Client: The target is a peptidylprolyl isomerase, an enzyme that speeds the cis-trans switching of peptide bonds preceding proline. Its sequence is: KSPMIGDRVYVHYTGRLLNGKKFDSSLDRKEPFVFNVGKGQVIKAWDIGVCSMLKGEVCLMLCKPEYAYGSSGSPPKVPPNATLVFEKMVGL

The starting binder is a nanobody: QVKLEESGGGLVQAGGSLRLSCAASGRSFSIYDMGWFRQTPGKERELVAAIGWGGDTTHYADSVKGRFTISRDNAKSTVYLQMNSLKPEDTAVYYCAAQQLPSPYAYWGPGTQVTVSS

The two are predicted to dock like this:
Amino acid sequence: KSPMIGDRVYVHYTGRLLNGKKFDSSLDRKEPFVFNVGKGQVIKAWDIGVCSMLKGEVCLMLCKPEYAYGSSGSPPKVPPNATLVFEKMVGL
Amino acid sequence: QVKLEESGGGLVQAGGSLRLSCAASGRSFSIYDMGWFRQTPGKERELVAAIGWGGDTTHYADSVKGRFTISRDNAKSTVYLQMNSLKPEDTAVYYCAAQQLPSPYAYWGPGTQVTVSS
Repeated sequence: KSPMIGDRVYVHYTGRLLNGKKFDSSLDRKEPFVFNVGKGQVIKAWDIGVCSMLKGEVCLMLCKPEYAYGSSGSPPKVPPNATLVFEKMVGL
Repeated sequence: QVKLEESGGGLVQAGGSLRLSCAASGRSFSIYDMGWFRQTPGKERELVAAIGWGGDTTHYADSVKGRFTISRDNAKSTVYLQMNSLKPEDTAVYYCAAQQLPSPYAYWGPGTQVTVSS
């Protein structure tokens, strides 16, 4: 069953730029990222995409800038107008 | 969650220097990317400088490159902004902020005023 709006979810992920460069990973922090779905706590692509995942599912999610950090990016790690690729596993 | 508090603002003559500090309280300071933002009345808050949680990735706005240096001391849970060669256009309220990707910058200090007189 997929997460619903308001659910507290635990996600391990690795995020990369289109050139393959890793910009972040929950594995490097040695703990999962935790948030409440659909509450604007994360970039738009994550609020949308996590609702379509099953617990234990691993997926790749390509996020265009308008669903990520847009023209501002998120310094220091995400440049302006970046398309991001996340490999994610929900429900650990 | 992290609570942030800035210090070191004040009045300074053009060409002068100030060092801003941002003290963080709470656990996990070392997992947050940190940024300094500034805002003048009637304008949107703009990023000035940012530093990754590992300390070795930095970014600066073009308007401050070569004049400002961001650094962090994880042992003291503090991030710094050294501001040199200050100009009147640097006058603003400076905010310290923290983010953990894939979130936006979500934790903000109350801000500290920097005023650069000509």

Where does it sit on the target?

Consultant: At a pocket lined by target Y13, F23, F33, V42, I43, W46, Y69 and F86, bordered by D24, R29, Q41 and a loop running from S74 to K77. The binder's CDR3 reaches inside, while CDR1 and CDR2 meet the rim. Numbering is sequential along each chain, not by an antibody scheme. All complexes here are models, and all binding outcomes are predictions drawn from them, not measurements.

Client: Is the Y105R variant a stronger or weaker binder than the starting design?

Consultant: Much weaker, by prediction. In CDR3, binder Y105 hydrogen-bonds to the backbone of target P75. Arginine can also donate hydrogen bonds, but it is flexible and charged, and the model finds no reliable placement for this binder. The starting design remains the parent, meaning the best so far.

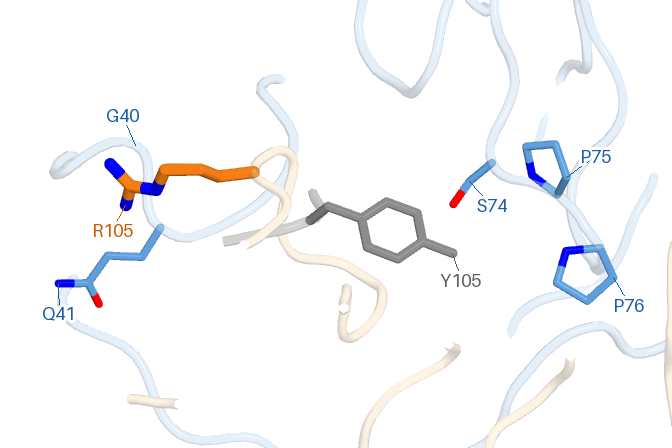
Y105R beside target Q41, S74, P75 and P76, with the old side chain gray, the new one orange and target residues blue. Here and below, any dashes link polar atoms that lie close in one sampled model; the description keeps to bonds found in a majority of the models.

Client: Does binding get worse or better with G52F and S103W together?

Consultant: Far worse, most likely, with no convincing complex. In the parent, G52 in CDR2 grazes target P76 and K77, while S103 in CDR3 hydrogen-bonds to target Q41 and Y69. Both replacements add bulk, so crowding is plausible, but this pair cannot show which is responsible.

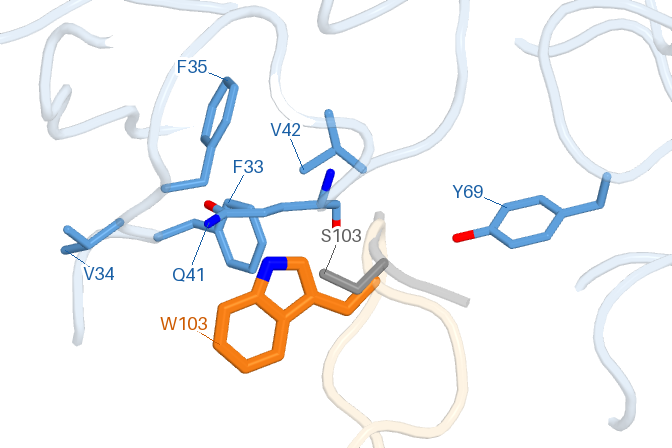
S103W with target F33, Q41, V42 and Y69.

Client: Would Y105W hurt how this binder sticks to the target?

Consultant: Yes, it's predicted to hurt. Tryptophan only brushes target P75, without the hydrogen bond. Binder D33 also loses its packing against target P76, and binder A50 against P75. The larger ring system apparently cannot present a donor where tyrosine does.

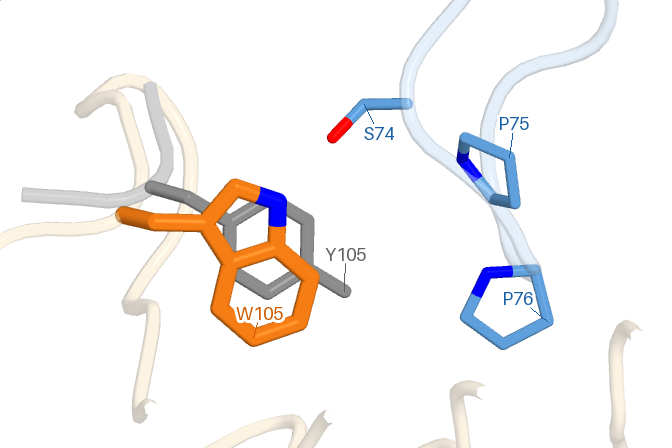
Y105W with target S74, P75 and P76.

Client: Is the Y105N variant stronger or weaker than the parent?

Consultant: Far weaker in the prediction, with no dependable binding arrangement. Asparagine offers a hydrogen-bond donor, but is probably too short to reach the backbone of target P75.

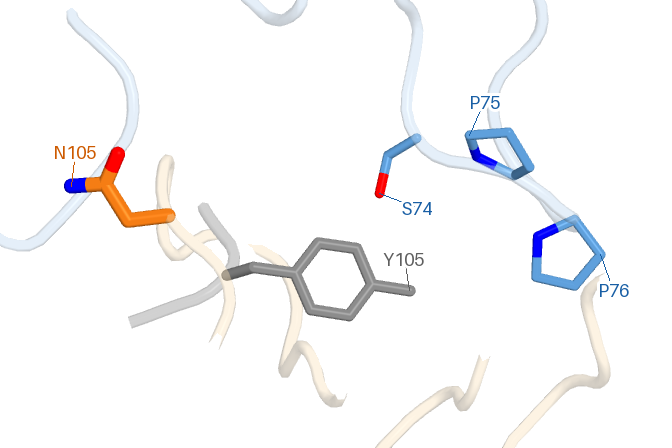
Y105N with target S74, P75 and P76.

Client: Can you tell me whether binding gets worse or better with P102Y?

Consultant: Much worse, most likely. Binder P102, at the tip of CDR3, nests among target Y13, F33, V42, W46 and F86, and its backbone hydrogen-bonds to I43 and Y69. With tyrosine, no trustworthy complex emerges. A pocket suited to proline presumably lacks room for such a large ring.

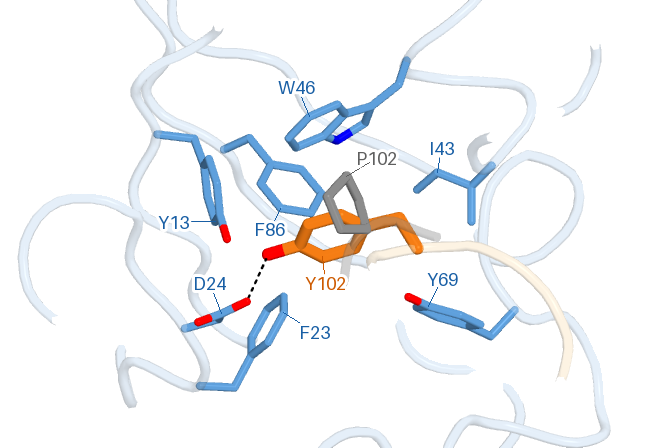
P102Y among target Y13, F23, I43, W46, Y69 and F86.

Client: Would Y105N combined with A106T hurt binding?

Consultant: Yes, it's predicted to hurt badly, leaving the binder's placement uncertain. Binder A106 in CDR3 has no consistent target contact, and threonine there does not make up for losing the tyrosine that bonds to target P75.

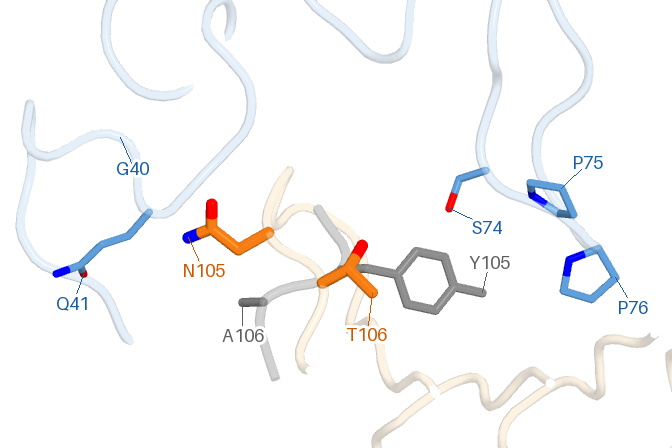
Y105N and A106T with target G40, Q41, S74, P75 and P76.

Client: Is Y105F a stronger or weaker binder than the parent?

Consultant: Much weaker, as modelled, and without a settled position on the target. Phenylalanine keeps the ring and removes only the hydroxyl, which suggests that the hydrogen bond to target P75 matters in this parent and that an aromatic ring alone is insufficient.

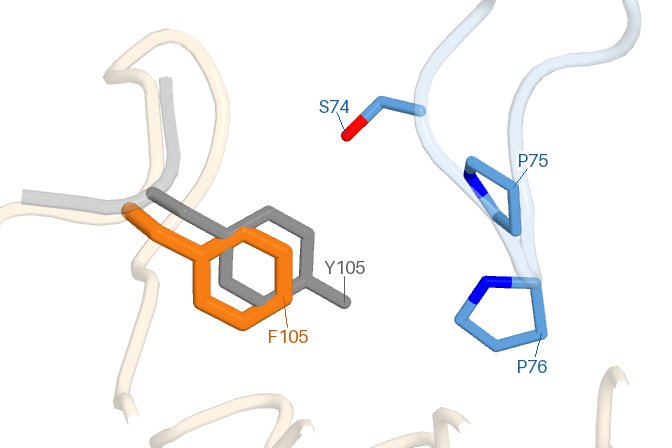
Y105F with target S74, P75 and P76.

Client: Does binding get worse or better with P104V?

Consultant: Worse, most likely. Binder P104 in CDR3 lightly touches target Q41, V42 and Y69, and valine just skims G40 and Q41. Binder R27 gains a salt bridge with target E31, but binder D33 approaches the like-charged target D24, and both D33 and A50 lose packing on the target's P75-P76 stretch. A change in CDR3 shape may be shifting the whole binder.

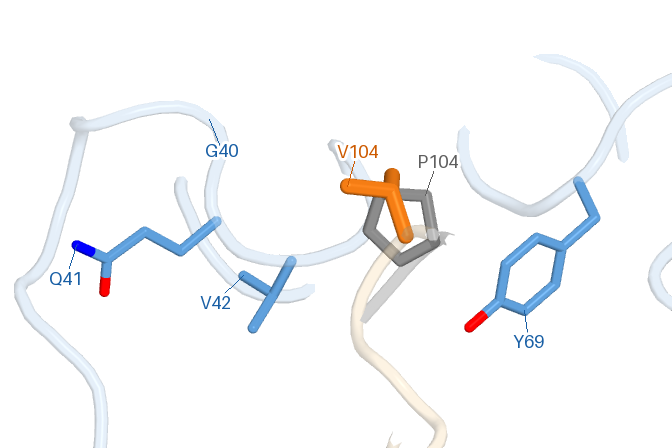
P104V with target G40, Q41, V42 and Y69.

Client: Would I51W hurt how the binder sticks?

Consultant: No, likely no real effect. Either side chain at this CDR2 position scarcely meets target P76. The backbone of binder W53 gains a hydrogen bond to target K77, while binder D33 and A50 lose packing on the neighbouring target prolines. These changes may cancel, and the parent stays.

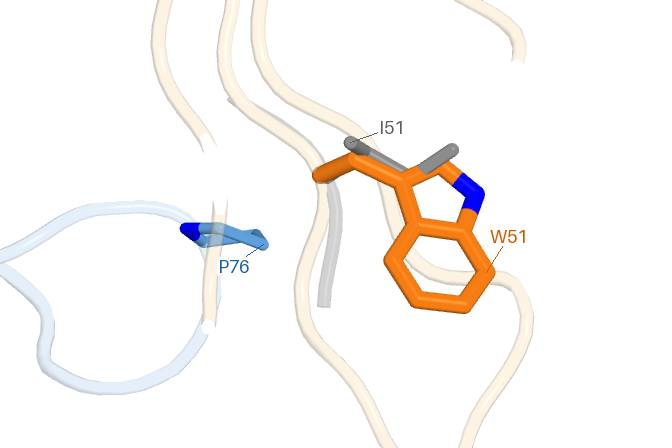
I51W with target P76.

Client: Is the Y105D variant stronger or weaker?

Consultant: Predicted to be far weaker, with no credible bound arrangement. Aspartate is short and negatively charged, so it is poorly equipped to replace tyrosine as a donor to the backbone carbonyl of target P75.

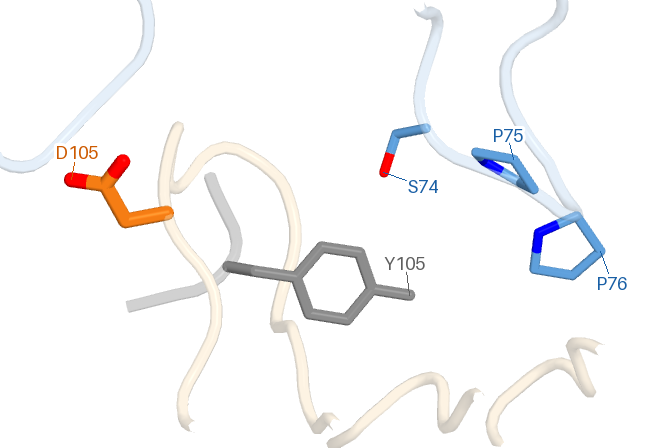
Y105D with target S74, P75 and P76.

Client: Can you tell me whether A50H makes binding worse or better?

Consultant: Worse, most likely. Binder A50 in CDR2 rests against target P75 and P76, whereas histidine keeps only P76. Binder D33 stops packing against target P76 and K77, and binder T57 against P76. The bulkier, more polar ring may push this target loop away.

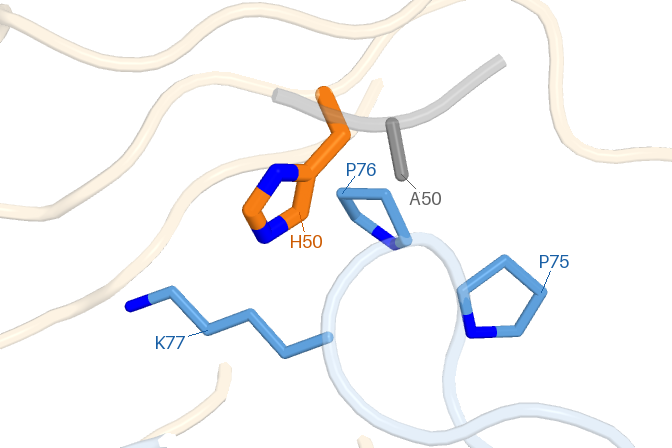
A50H with target P75, P76 and K77.

Client: Would Y105V hurt binding?

Consultant: Yes, it's expected to hurt severely, and the model cannot place the binder with confidence. Valine has neither the reach nor the hydroxyl that tyrosine uses to bond to target P75, which probably explains the loss.

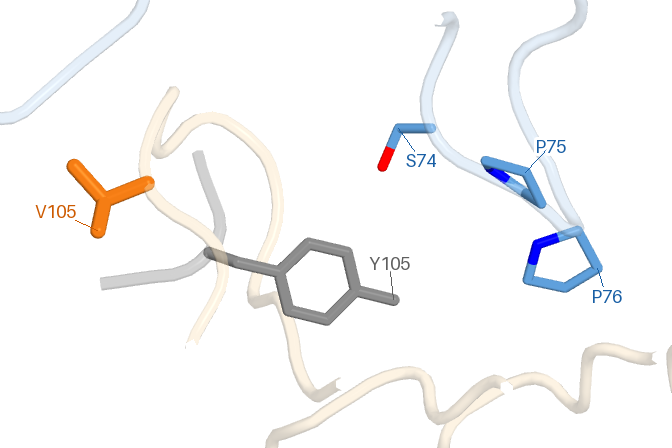
Y105V with target S74, P75 and P76.

Client: Is T57E stronger or weaker than the parent?

Consultant: Neither, it's predicted to be about on par. Glutamate at this CDR2 position leans on target P76 as threonine does, and its charge finds no salt bridge. Binder D33 and A50 lose their packing on the target prolines at no evident cost. The replacement is not kept.

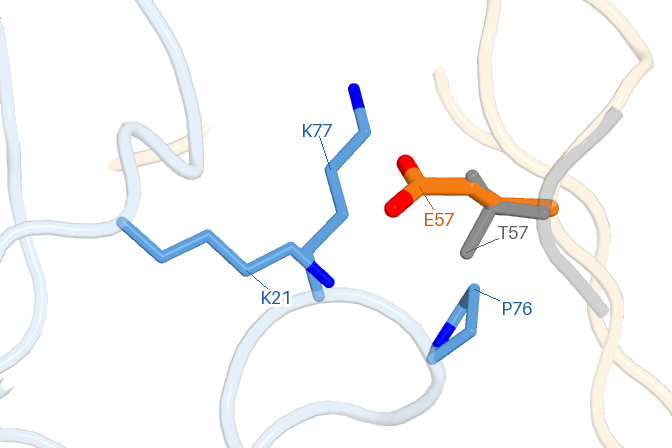
T57E with target K21, P76 and K77.

Client: Does binding get worse or better with I31T?

Consultant: Better, most likely. Threonine in CDR1 preserves isoleucine's packing against target R29. Elsewhere, binder W53 gains a hydrogen bond to target D24, although binder D33 also comes close to that negative charge. A smaller, polar side chain may suit this charged rim and let W53 settle. This variant becomes the parent.

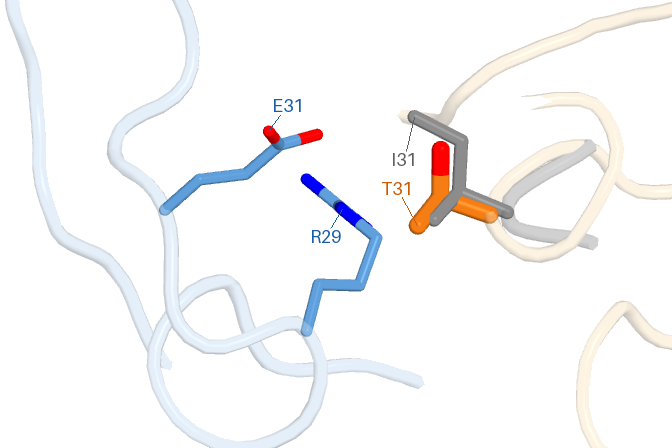
I31T with target R29 and E31.

Client: With T31 in place, would Y105N hurt?

Consultant: Yes, it's again predicted to hurt greatly, with no reliable complex. The improvement in CDR1 apparently cannot compensate for removing the tyrosine that reaches target P75.

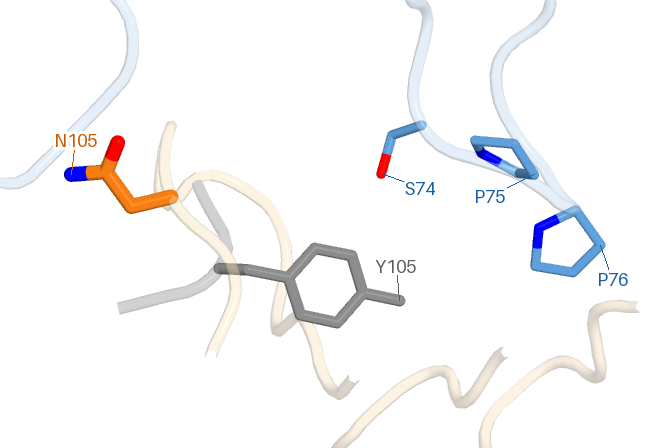
Y105N beside target S74, P75 and P76.

Client: Is the D33E variant stronger or weaker than the parent?

Consultant: Weaker, by prediction. Glutamate in CDR1 keeps the salt bridge and packing with target K77 and avoids the like charge of D24, but gives up P76. Binder A50 also leaves target P75 and P76, and binder W53 loses its hydrogen bond to target D24. The extra length seems to disturb its neighbours more than the charge relief helps.

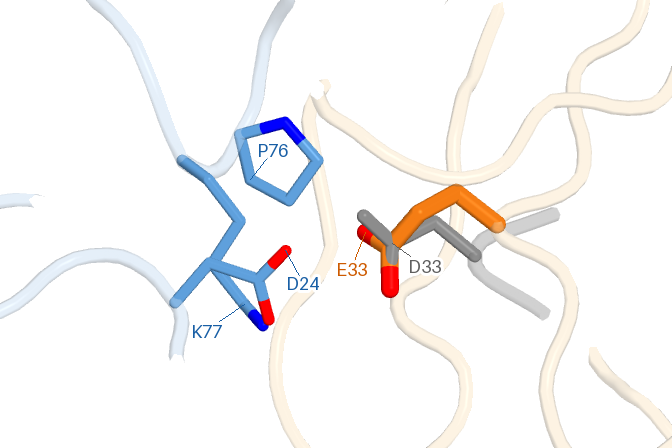
D33E with target D24, P76 and K77.

Client: Does binding get worse or better with S103G and P104R together?

Consultant: Better, most likely. Glycine gives up serine's side-chain hydrogen bond to target Q41 but keeps the backbone bond to Y69. Arginine, replacing a proline that only brushed the target, now bonds backbone to backbone with Q41. Unlike proline, it has a backbone NH to donate, and glycine's flexibility may help align it, though neither replacement can be credited alone. Binder D33 and A50 lose packing on the target prolines. Both replacements join I31T in the parent.

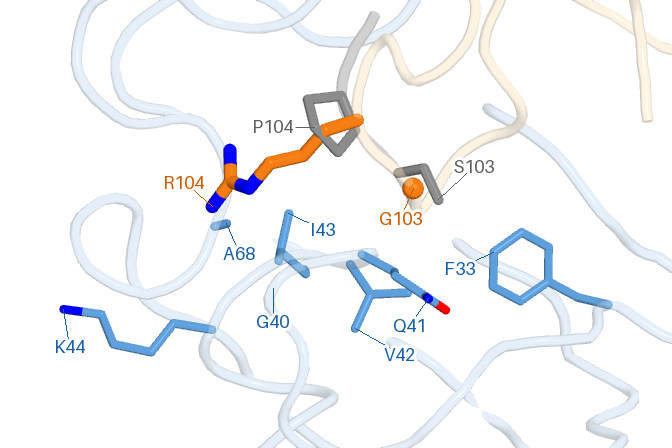
S103G and P104R with target G40, Q41, V42, I43 and K44.

Client: Would adding just G52F to this parent hurt?

Consultant: No, it should help, according to the model. Where glycine hardly reached target P76 and K77, phenylalanine lies against D24 and K77, and binder T57 gains packing with K77 too. Filling this space seems to outweigh losing binder D33's salt bridge and binder L101's packing with that lysine. G52F is kept. The result points to S103W as the problem in the earlier pair, although the parent differs.

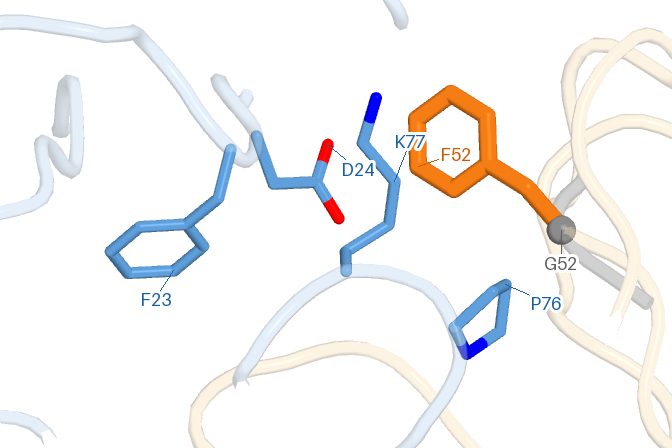
G52F with target F23, D24, P76 and K77.

Client: Is P102A a stronger or weaker binder than the parent?

Consultant: Far weaker, as predicted, with no well-defined complex. Alanine removes the ring that fits against target Y13, F33, I43, W46 and F86, and probably loosens the backbone that bonds to I43 and Y69. Together with P102Y, this suggests that the pocket needs proline's particular shape.

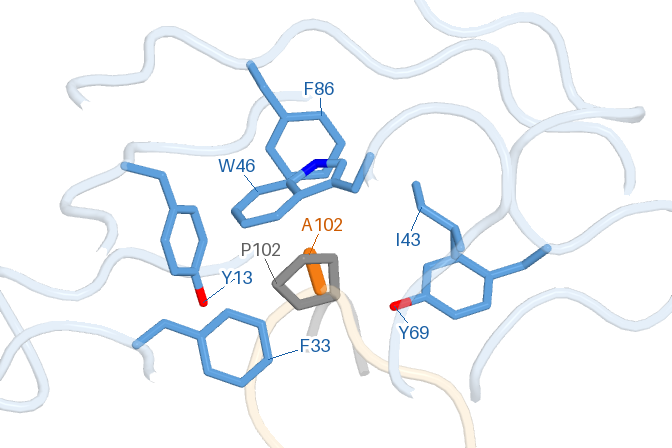
P102A among target Y13, F33, I43, W46, Y69 and F86.

Client: Which design is best overall?

Consultant: The one carrying I31T, G52F, S103G and P104R. It is predicted to bind far better than the start, with a confidently modelled interface. Its sequence is: QVKLEESGGGLVQAGGSLRLSCAASGRSFSTYDMGWFRQTPGKERELVAAIFWGGDTTHYADSVKGRFTISRDNAKSTVYLQMNSLKPEDTAVYYCAAQQLPGRYAYWGPGTQVTVSS

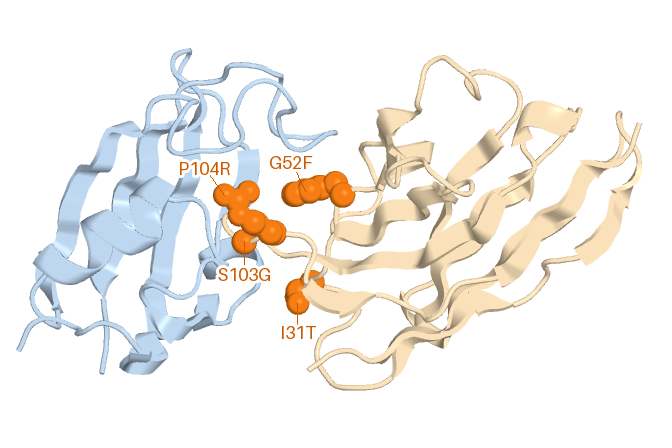
The final complex, with the target pale blue, the binder pale orange and side chains that differ from the start as orange spheres.

Client: What does this target want from a binder?

Consultant: At the centre, the predictions favor proline at binder position 102 in the aromatic pocket, with hydrophobic L101 beside it and backbone hydrogen bonds to target Y13, I43 and Y69. They favor G103 and R104 as a pair, with a backbone bond to target Q41.

On the rim, they favor small, polar T31, which meets target R29 and hydrogen-bonds to E31 in the final model, and aromatic F52 against target D24 and K77. Binder W53 bonds to target D24, while binder L47, T57, H59 and Q99 hold the target's S74 to K77 loop.

They also favor keeping Y105, since every replacement tried there lowers predicted binding, even though its bond to target P75 is not among the final model's contacts. The other changes they argue against are tyrosine or alanine at 102, valine at 104, histidine at 50, glutamate at 33 and, less certainly, tryptophan at 103.